Q: A tryptophan stands out in one loop of this target, with an arginine just before it and two aspartates close by. The target is a bacterial DUF4258 domain-containing protein, and the binder is a nanobody. Residues are numbered sequentially along each chain, not by an antibody scheme.
Target sequence: MFRRGITQADVLHVLATGKTIENYPADQPYPSRLVLGWRGVRPIHVVFADNEAERETIIITVYEPDPDRWEPGFETRRKS
Starting binder sequence: QVQLVESGGSLVQPGGSLRLSCAASGRTSRIFNVGWFRQAPGKEREFVAAISLSGGYTNYADSAKGRFTLSRDNTKNTVYLQMNSLKPDDTAVYYCAAKDSPGFGVNPDEFDYWGQGTQVTVSS

The two are predicted to dock like this:
Amino acid sequence: MFRRGITQADVLHVLATGKTIENYPADQPYPSRLVLGWRGVRPIHVVFADNEAERETIIITVYEPDPDRWEPGFETRRKS
Amino acid sequence: QVQLVESGGSLVQPGGSLRLSCAASGRTSRIFNVGWFRQAPGKEREFVAAISLSGGYTNYADSAKGRFTLSRDNTKNTVYLQMNSLKPDDTAVYYCAAKDSPGFGVNPDEFDYWGQGTQVTVSS
């Protein structure tokens, strides 16, 4: 179970209102980016790509960031 | 903290099929993506296919498109590579790899955990 309690509506909300916190320009087949958004106090990370030629948004990964891997605010990876 | 074990490599005739498995153990909740790579003698390790575990999004190298299919089994922490219409050029050691970061790159250097490999030989 890799996606827990995160709905399609949550994902759409993150894509519409979230903050891009990392870019992956070398990702294949399309460049992608990591966006941070929230459901209440619950942080949500979404990796997605845009296929501009086909006007398509591709959802690659959806997850709740682990506070052991991310600094408070969930925008910056912990160094250690 | 994550171990990957490949299985399913074998000797097959051209046109045959194999299913490779990549079983993950340890802190598997850290894994975002699983990829398959292969390396033939005298060649660099090359990307074959990858799947995002949460979204099920797949990417296939041109050499694999139409012949190979990735799938996952959430209850077994296992990713499968179904290989059909095998050709002698598919002969290689196949490696499973996993990323513990969210990007979906295909460069071997981006993958944090690697299996030991399983040999696939397609006889001439």
The tryptophan is Trp70, after Arg69, Asp66 and Asp68. What else does the nanobody face?

A: Beside that loop runs a strand, Ile58 to Tyr63, greasy in places and with backbone groups open to hydrogen bonds. Another loop holds Asp27, Gln28 and Pro29. All three CDRs of the nanobody touch this surface. Both the structures and the verdicts on binding here come from computation; nothing has been measured.

Q: Start with V106T, in CDR3. Binder Val106 packs against target Gln28. What does threonine do there?

A: V106T is predicted to be harmless, with no real change, and the parent sequence stays as it is. Thr106 still packs on target Gln28. The two side chains are similar in size, which probably explains why a little added polarity matters so little.

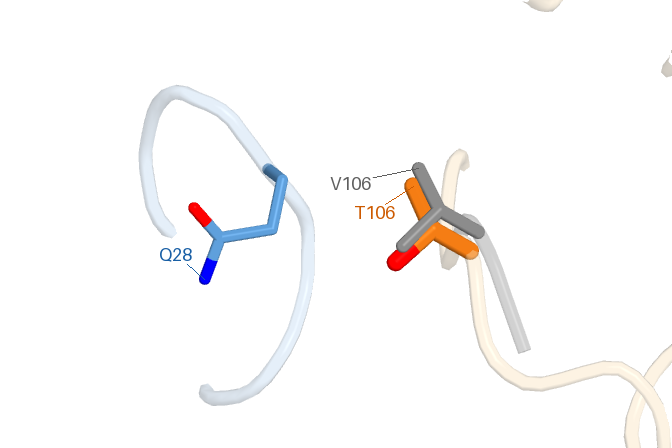
Close-up of V106T beside target Gln28, with the old side chain in gray, the new one in orange and the target's residues in blue. In every panel, a dashed line is a polar contact in that particular model; the text follows the consensus of the predictions, so the two can differ.

Q: Next is S54I + G105R. In the parent sequence, binder Ser54 in CDR2 uses its side chain to hydrogen-bond the backbone of target Val62, while binder Gly105 in CDR3 uses its own backbone to hydrogen-bond target Asp27. What happens with isoleucine and arginine?

A: The pair is computed to be strongly unfavorable, so neither mutation is kept. The model finds no dependable placement for this variant, so its new contacts can't be read. Isoleucine cannot make the side-chain hydrogen bond that serine made, and arginine brings bulk where there was none. Either could be to blame, and the trial doesn't separate them.

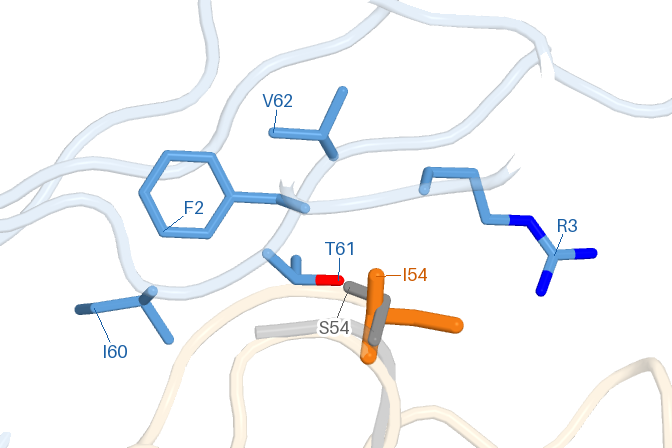
Close-up of S54I with target residues Phe2, Arg3, Ile60, Thr61 and Val62.

Q: Then T28E + F104R. Binder Thr28 in CDR1 has no steady contact with the target. Binder Phe104 in CDR3 packs on target Ile60, and its backbone hydrogen-bonds target Asp27. Can charged residues serve at both places?

A: This double mutation is predicted to be very harmful, and the parent sequence is unchanged. Again the modelled complex is too uncertain to show what replaces the old contacts. Arginine is a poor substitute for an aromatic ring against isoleucine, so F104R may carry much of the damage, but T28E came with it and the shares are unknown.

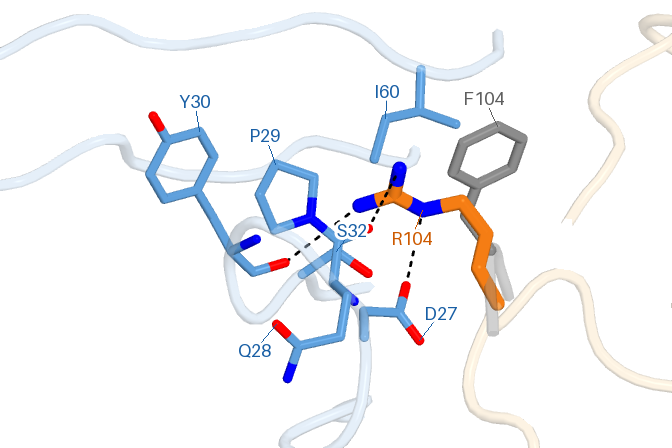
Close-up of F104R with target residues Asp27, Gln28, Pro29, Tyr30, Ser32 and Ile60.

Q: Now a single mutation, Y57V. Binder Tyr57 in CDR2 packs on target Pro29, Ile58 and Ile60. Valine is greasy too, so is that enough?

A: Y57V is computed to be highly unfavorable and is dropped. No reliable pose emerges for the valine variant. Since valine is hydrophobic but much smaller and not aromatic, the likely reason is lost reach and surface: this patch seems to need more than greasiness.

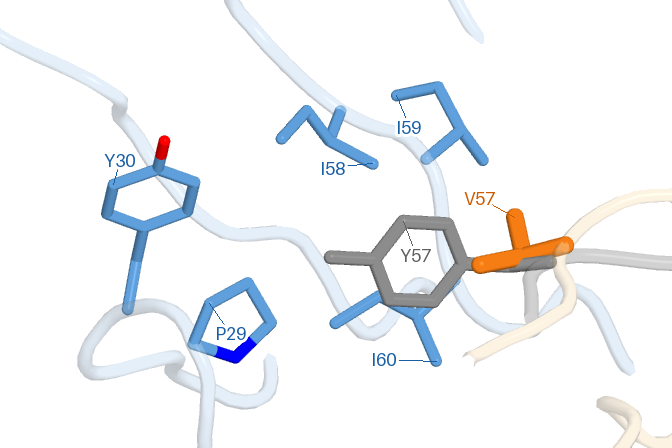
Close-up of Y57V with target residues Pro29, Tyr30, Ile58, Ile59 and Ile60.

Q: What about S52W + P102W, which puts a tryptophan in each of two loops? Binder Ser52 in CDR2 packs on target Ile60 and hydrogen-bonds its backbone. Binder Pro102 in CDR3 packs on target Tyr63 and Arg77.

A: Together they are predicted to be very harmful, and the parent sequence carries on without them. The variant has no trustworthy placement, so its contacts stay unknown. Both replacements are far larger than the originals, and crowding is a reasonable suspicion, though the trial can't say at which position.

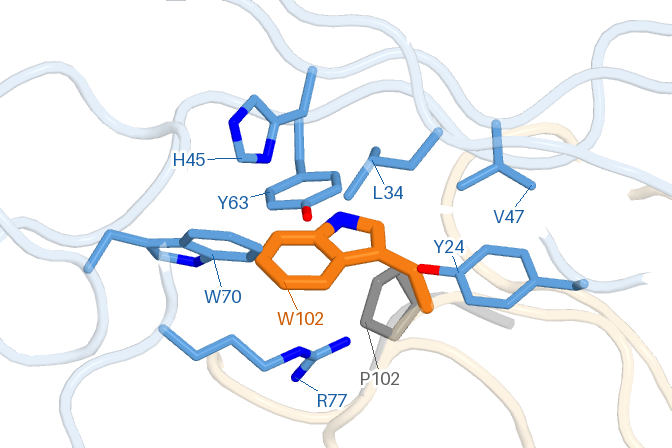
Close-up of P102W, laid onto the earlier design's pose, with target residues Tyr24, Leu34, His45, Val47, Tyr63, Trp70 and Arg77.

Q: The next pair is F32L + Y57F. Binder Phe32 in CDR1 packs on target Thr61 and Tyr63, and Tyr57 is the CDR2 residue that valine replaced earlier. How does this milder pair do?

A: It is computed to be favorable, and both mutations join the parent sequence. Leu32 and Phe57 keep the same packing partners as the residues they replace. Elsewhere, binder Arg27 and Arg30 gain salt bridges with target Asp68 and Asp66, and binder Ser52 gains a hydrogen bond to target Thr61. Binder Asp100 loses a backbone hydrogen bond to target Arg69 but keeps its salt bridge there. The new charge pairs may help, but credit can't be divided between the two mutations. Phenylalanine does keep the aromatic ring that valine lacks.

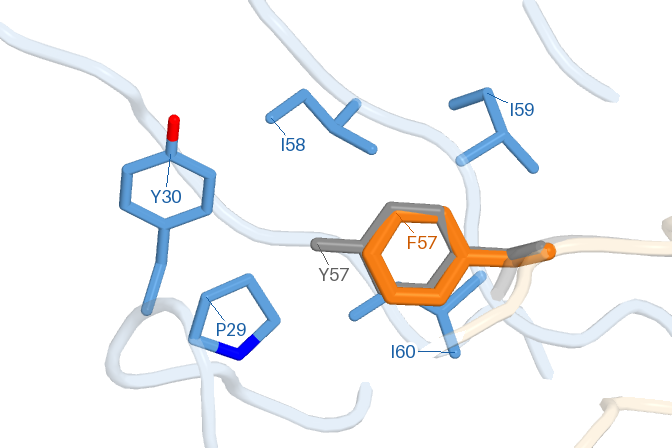
Close-up of Y57F with target residues Pro29, Tyr30, Ile58, Ile59 and Ile60.

Q: From that new parent sequence, take S52D + D100G. One adds a negative charge in CDR2, and the other removes one from CDR3. What follows?

A: The combination is predicted to be very harmful, so both are discarded. Asp52 still packs on target Ile60 and hydrogen-bonds target Thr61, but the hydrogen bond to the backbone of Ile60 is gone. Gly100 has no side chain to pair with target Arg69, so that salt bridge disappears. Contacts made by binder Arg27, Leu32 and Phe104 weaken as well. Losing the charge pair is a plausible cause, but S52D could matter just as much.

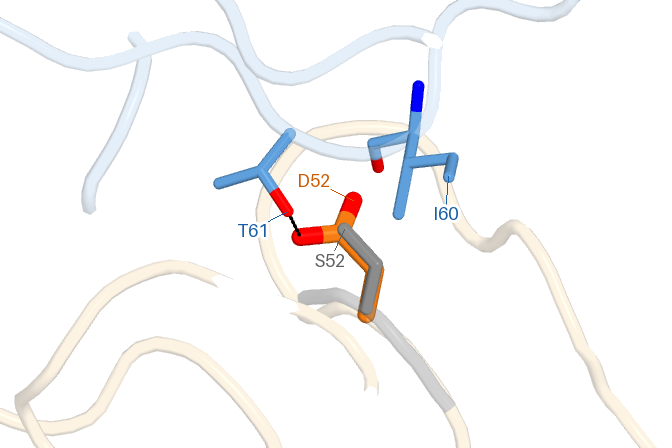
Close-up of S52D with target residues Ile60 and Thr61.

Q: Consider R30Y. Binder Arg30 in CDR1 now forms salt bridges with target Asp66 and Asp68, yet it also sits near the like charge of target Arg69. Does tyrosine cost anything?

A: It is computed to be neutral, neither favorable nor unfavorable, and the parent sequence keeps its arginine. Tyr30 gives up both salt bridges and packs on target Asp66 instead. It also removes the like charge near target Arg69, and that relief may offset the lost attraction.

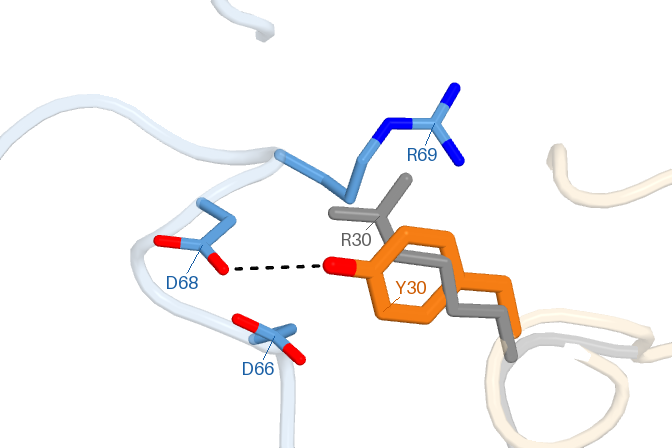
Close-up of R30Y with target residues Asp66, Asp68 and Arg69.

Q: Then G55S, a small change in CDR2. Binder Gly55 only grazes target Ile60. Can a hydroxyl group find something to do?

A: G55S is predicted to be helpful, and Ser55 enters the parent sequence. Its side chain hydrogen-bonds the backbone of target Ile60, where glycine had nothing to offer. In exchange, the salt bridge from binder Arg27 to target Asp68 and the hydrogen bond from binder Ser52 to target Thr61 both drop out. As this is a single mutation, the gain belongs to it, and the new hydrogen bond is the likeliest reason.

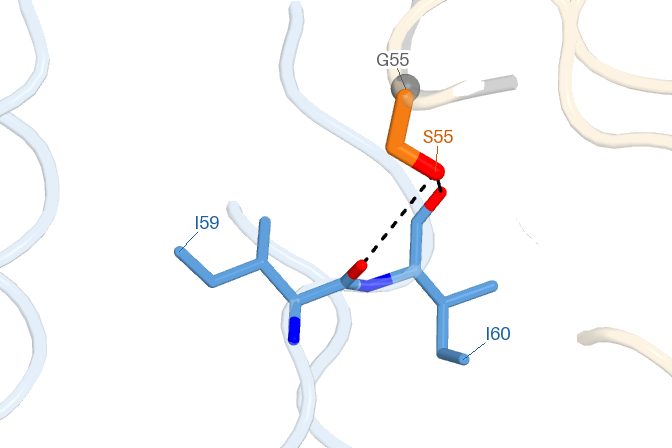
Close-up of G55S with target residues Ile59 and Ile60.

Q: Next door is S54N. Binder Ser54 hydrogen-bonds the backbone of target Val62. Asparagine is polar as well, and longer. Does the extra reach pay?

A: No, S54N is computed to be unfavorable, and serine stays. Yet Asn54 keeps the hydrogen bond to Val62 and adds others to target Arg3 and Thr61, along with packing on Arg3. The one listed loss is binder Leu32's packing on target Thr61. The contacts don't really explain the verdict; perhaps the larger side chain fits less comfortably.

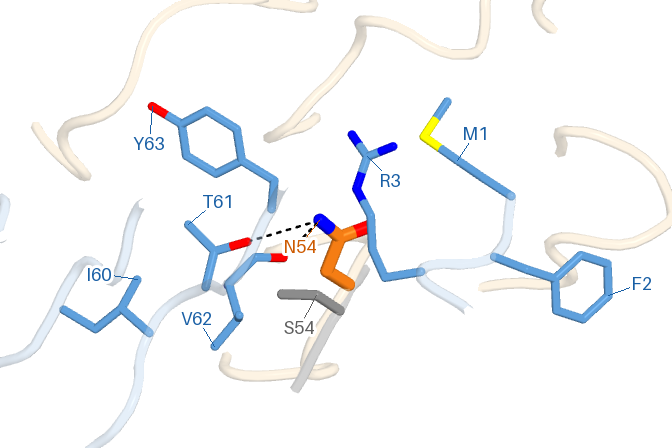
Close-up of S54N with target residues Met1, Phe2, Arg3, Ile60, Thr61, Val62 and Tyr63.

Q: Take R30K + D100R. The first keeps a positive charge opposite target Asp66 and Asp68. The second reverses the charge of binder Asp100, which pairs with target Arg69. How does that balance out?

A: The two together are predicted to be harmful, and neither is adopted. Lys30 keeps a salt bridge with target Asp66 but not with Asp68. Arg100 packs on target Arg69, now with like charges close together. Swapping attraction for repulsion at position 100 is the likelier problem, given that R30Y lost both salt bridges at no predicted cost, but the pair was never split.

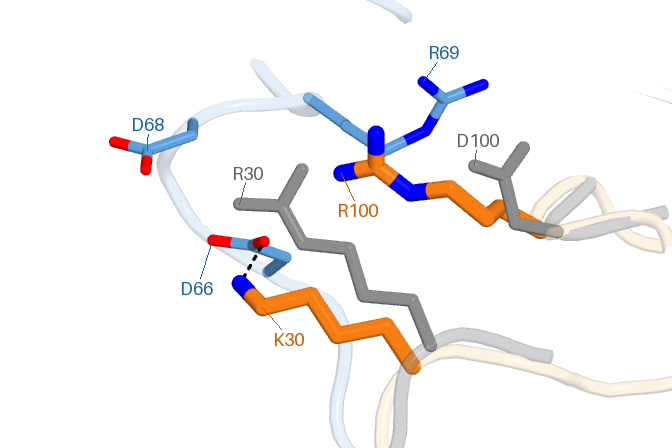
Close-up of R30K + D100R with target residues Asp66, Asp68 and Arg69.

Q: Now L32I + G105H. Leucine becomes its branched isomer in CDR1, and the CDR3 glycine whose backbone hydrogen-bonds target Asp27 gains a ring. Which contacts survive?

A: This pair is computed to be strongly unfavorable, and the parent sequence is unaltered. Ile32 still packs on target Thr61 and Tyr63. His105 packs on target Tyr24 and hydrogen-bonds Asp27, but the glycine's backbone hydrogen bond is lost. The larger change is at position 105, so added bulk there is the first suspect, without proof that L32I is innocent.

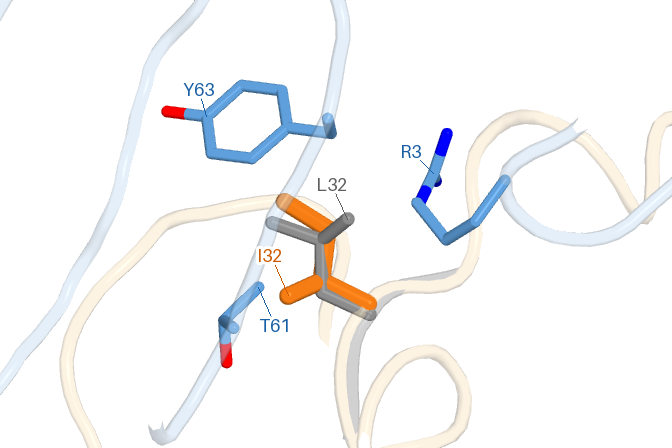
Close-up of L32I with target residues Arg3, Thr61 and Tyr63.

Q: Back to binder Pro102, alone this time, with P102Y. In the current parent sequence this proline packs on target Tyr24, Leu34, Tyr63, Trp70 and Arg77. Could an aromatic ring do well among such neighbors?

A: P102Y is predicted to be very harmful, and proline remains. The model settles on no clear pose for the tyrosine variant. With so many target residues around the proline, a side chain this much larger probably doesn't fit, whatever its affinity for rings in general.

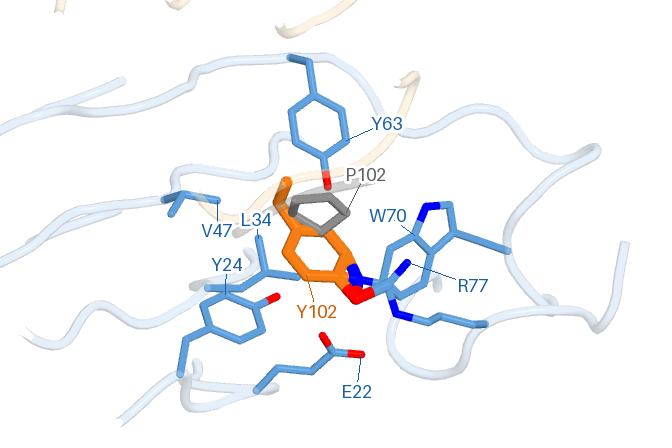
Close-up of P102Y with target residues Glu22, Tyr24, Leu34, Val47, Tyr63, Trp70 and Arg77.

Q: At position 55, S55M trades the serine hydroxyl for a long, greasy side chain. What becomes of the hydrogen bond to the backbone of target Ile60?

A: The hydrogen bond goes, yet S55M is computed to be neutral, and Ser55 is retained. Met55 packs on target Met1, Phe2, Ile59, Ile60 and Val62. This hydrophobic contact seems to make up for the lost polar one.

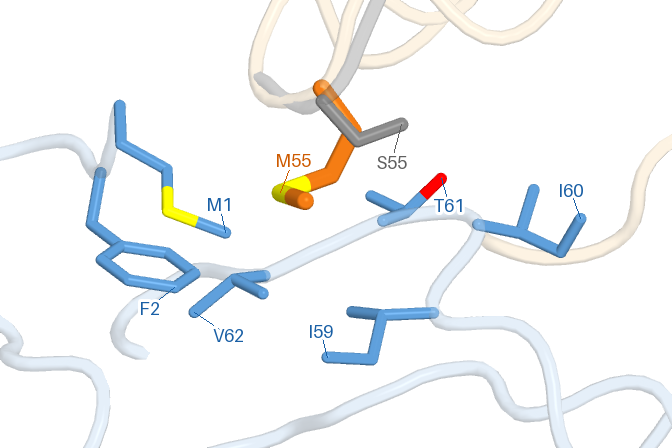
Close-up of S55M with target residues Met1, Phe2, Ile59, Ile60, Thr61 and Val62.

Q: Then N59F, also in CDR2. Binder Asn59 packs on target Gln28 and Pro29. Does a ring improve on it?

A: It makes no real difference: N59F is predicted to be harmless, and asparagine stays in the parent sequence. Phe59 packs on the same two target residues, and binder Ser54 picks up packing on target Arg3. The unchanged partners fit the unchanged verdict, and the spot appears to tolerate size.

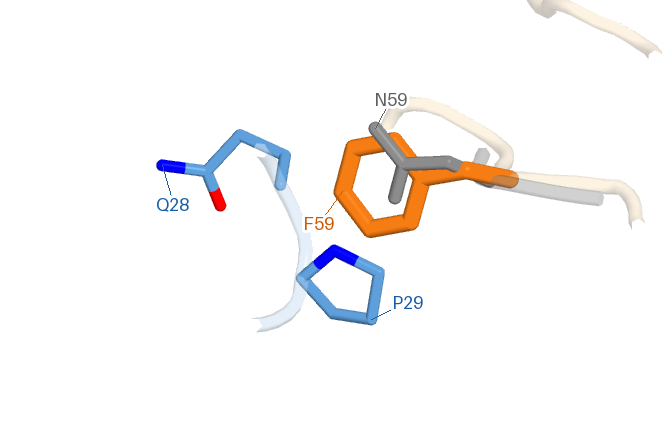
Close-up of N59F with target residues Gln28 and Pro29.

Q: S52T looks minor, since threonine is serine with one more methyl group. Binder Ser52 packs on target Ile60 and hydrogen-bonds its backbone. Is the swap just as mild?

A: Far from it. S52T is computed to be strongly unfavorable, and serine is kept. Thr52 holds on to both contacts with Ile60 and adds packing on target Thr61, while binder Ser54 gains contacts with Arg3 and Thr61. Only binder Leu32's packing on Thr61 is lost. These contacts don't account for so large a drop; a tight fit around position 52 is a possible reason.

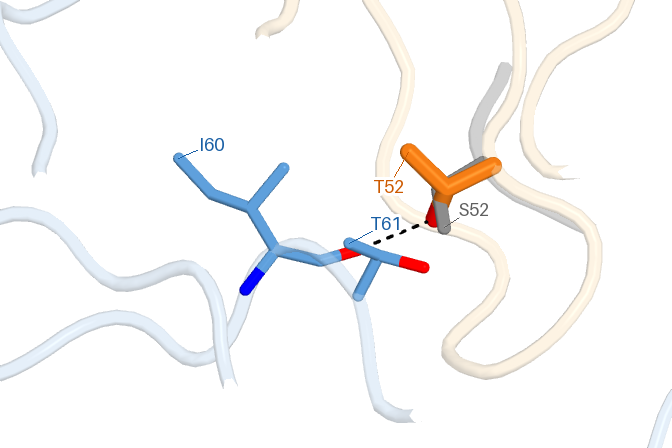
Close-up of S52T with target residues Ile60 and Thr61.

Q: Consider P102L + V106L, two leucines in CDR3. One takes the proline's place near target Trp70, and the other sits at the position facing target Gln28.

A: The pair is predicted to be very harmful, and neither leucine is carried forward. The variant's pose is too unsure to read. Position 102 also fared badly when tyrosine replaced the proline alone, so P102L is the stronger suspect. Still, V106L has no trial of its own.

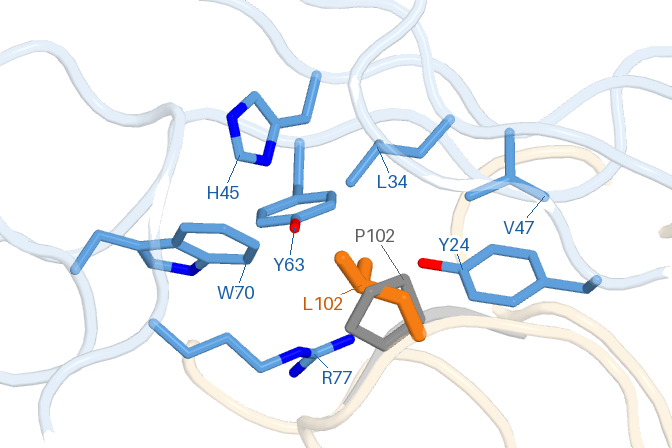
Close-up of P102L with target residues Tyr24, Leu34, His45, Val47, Tyr63, Trp70 and Arg77.

Q: And L53V + G103H? Binder Leu53 in CDR2 lightly touches target Met1. Binder Gly103, beside the proline, comes only loosely near target Tyr24, Asp27 and Val47.

A: Together they are computed to be highly unfavorable, and the parent sequence stands. Val53 loses the light touch on Met1. His103 packs on target Tyr24 and Asp27 and hydrogen-bonds Asp27, but neighboring Pro102 loses Tyr24, Trp70 and Arg77, gaining only Val47 and a backbone hydrogen bond to Thr61. The histidine may push the proline out of place, though L53V isn't ruled out.

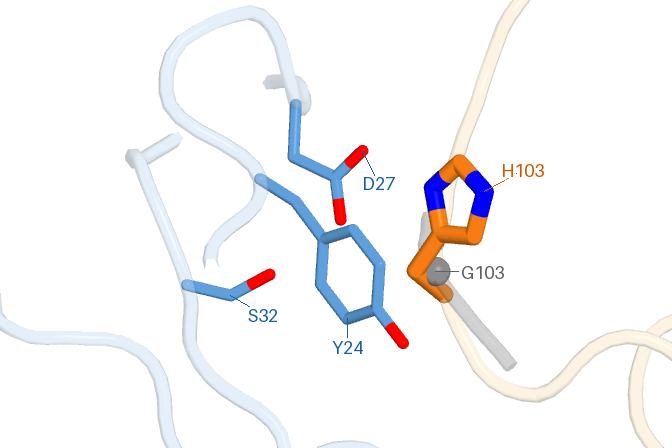
Close-up of G103H with target residues Tyr24, Asp27 and Ser32.

Q: Where does that leave the design?

A: The overall best carries F32L + Y57F + G55S, and it is predicted to be far more favorable than the starting sequence.
Best binder sequence: QVQLVESGGSLVQPGGSLRLSCAASGRTSRILNVGWFRQAPGKEREFVAAISLSSGFTNYADSAKGRFTLSRDNTKNTVYLQMNSLKPDDTAVYYCAAKDSPGFGVNPDEFDYWGQGTQVTVSS

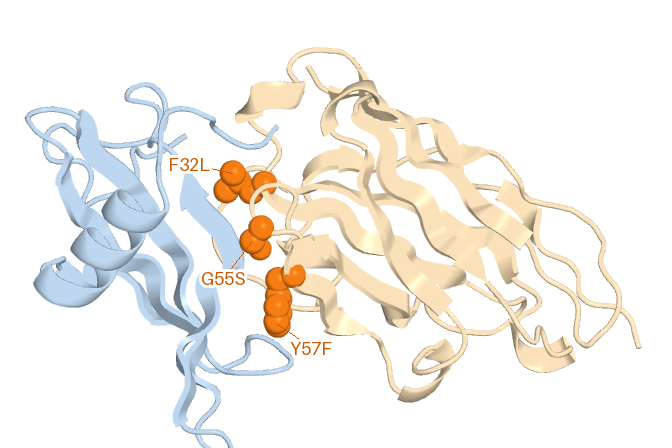
The whole complex, with the target in pale blue, the binder in pale orange and the side chains that differ from the start as orange spheres.

Q: So what does this target want from a binder?

A: The predictions favor a compact proline at binder position 102, among target Tyr24, Leu34, Tyr63, Trp70 and Arg77. Tyrosine alone is very harmful there, and the tryptophan and leucine pairs also fail. Position 57 wants an aromatic side chain against Pro29, Ile58 and Ile60: tyrosine and phenylalanine both serve, valine does not.

Along the strand, small hydroxyl side chains suit the open backbone. Serine is favored at 52 and 54, where even threonine and asparagine, respectively, cost something. Position 55 is freer, taking serine or methionine equally well.

In CDR3, Asp100 suits target Arg69, and Phe104 suits Ile60. Glycine looks preferable at 103 and 105, where bulk is best avoided. These four lessons are tentative, because every mutation there came with another. Position 32 accepts leucine, but its own share of the gain is unknown. Positions 30, 59 and 106 are forgiving, at least toward tyrosine, phenylalanine and threonine in turn. Above all, the predictions advise against judging a mutation by its count of new contacts: S54N and S52T both add some and still do worse.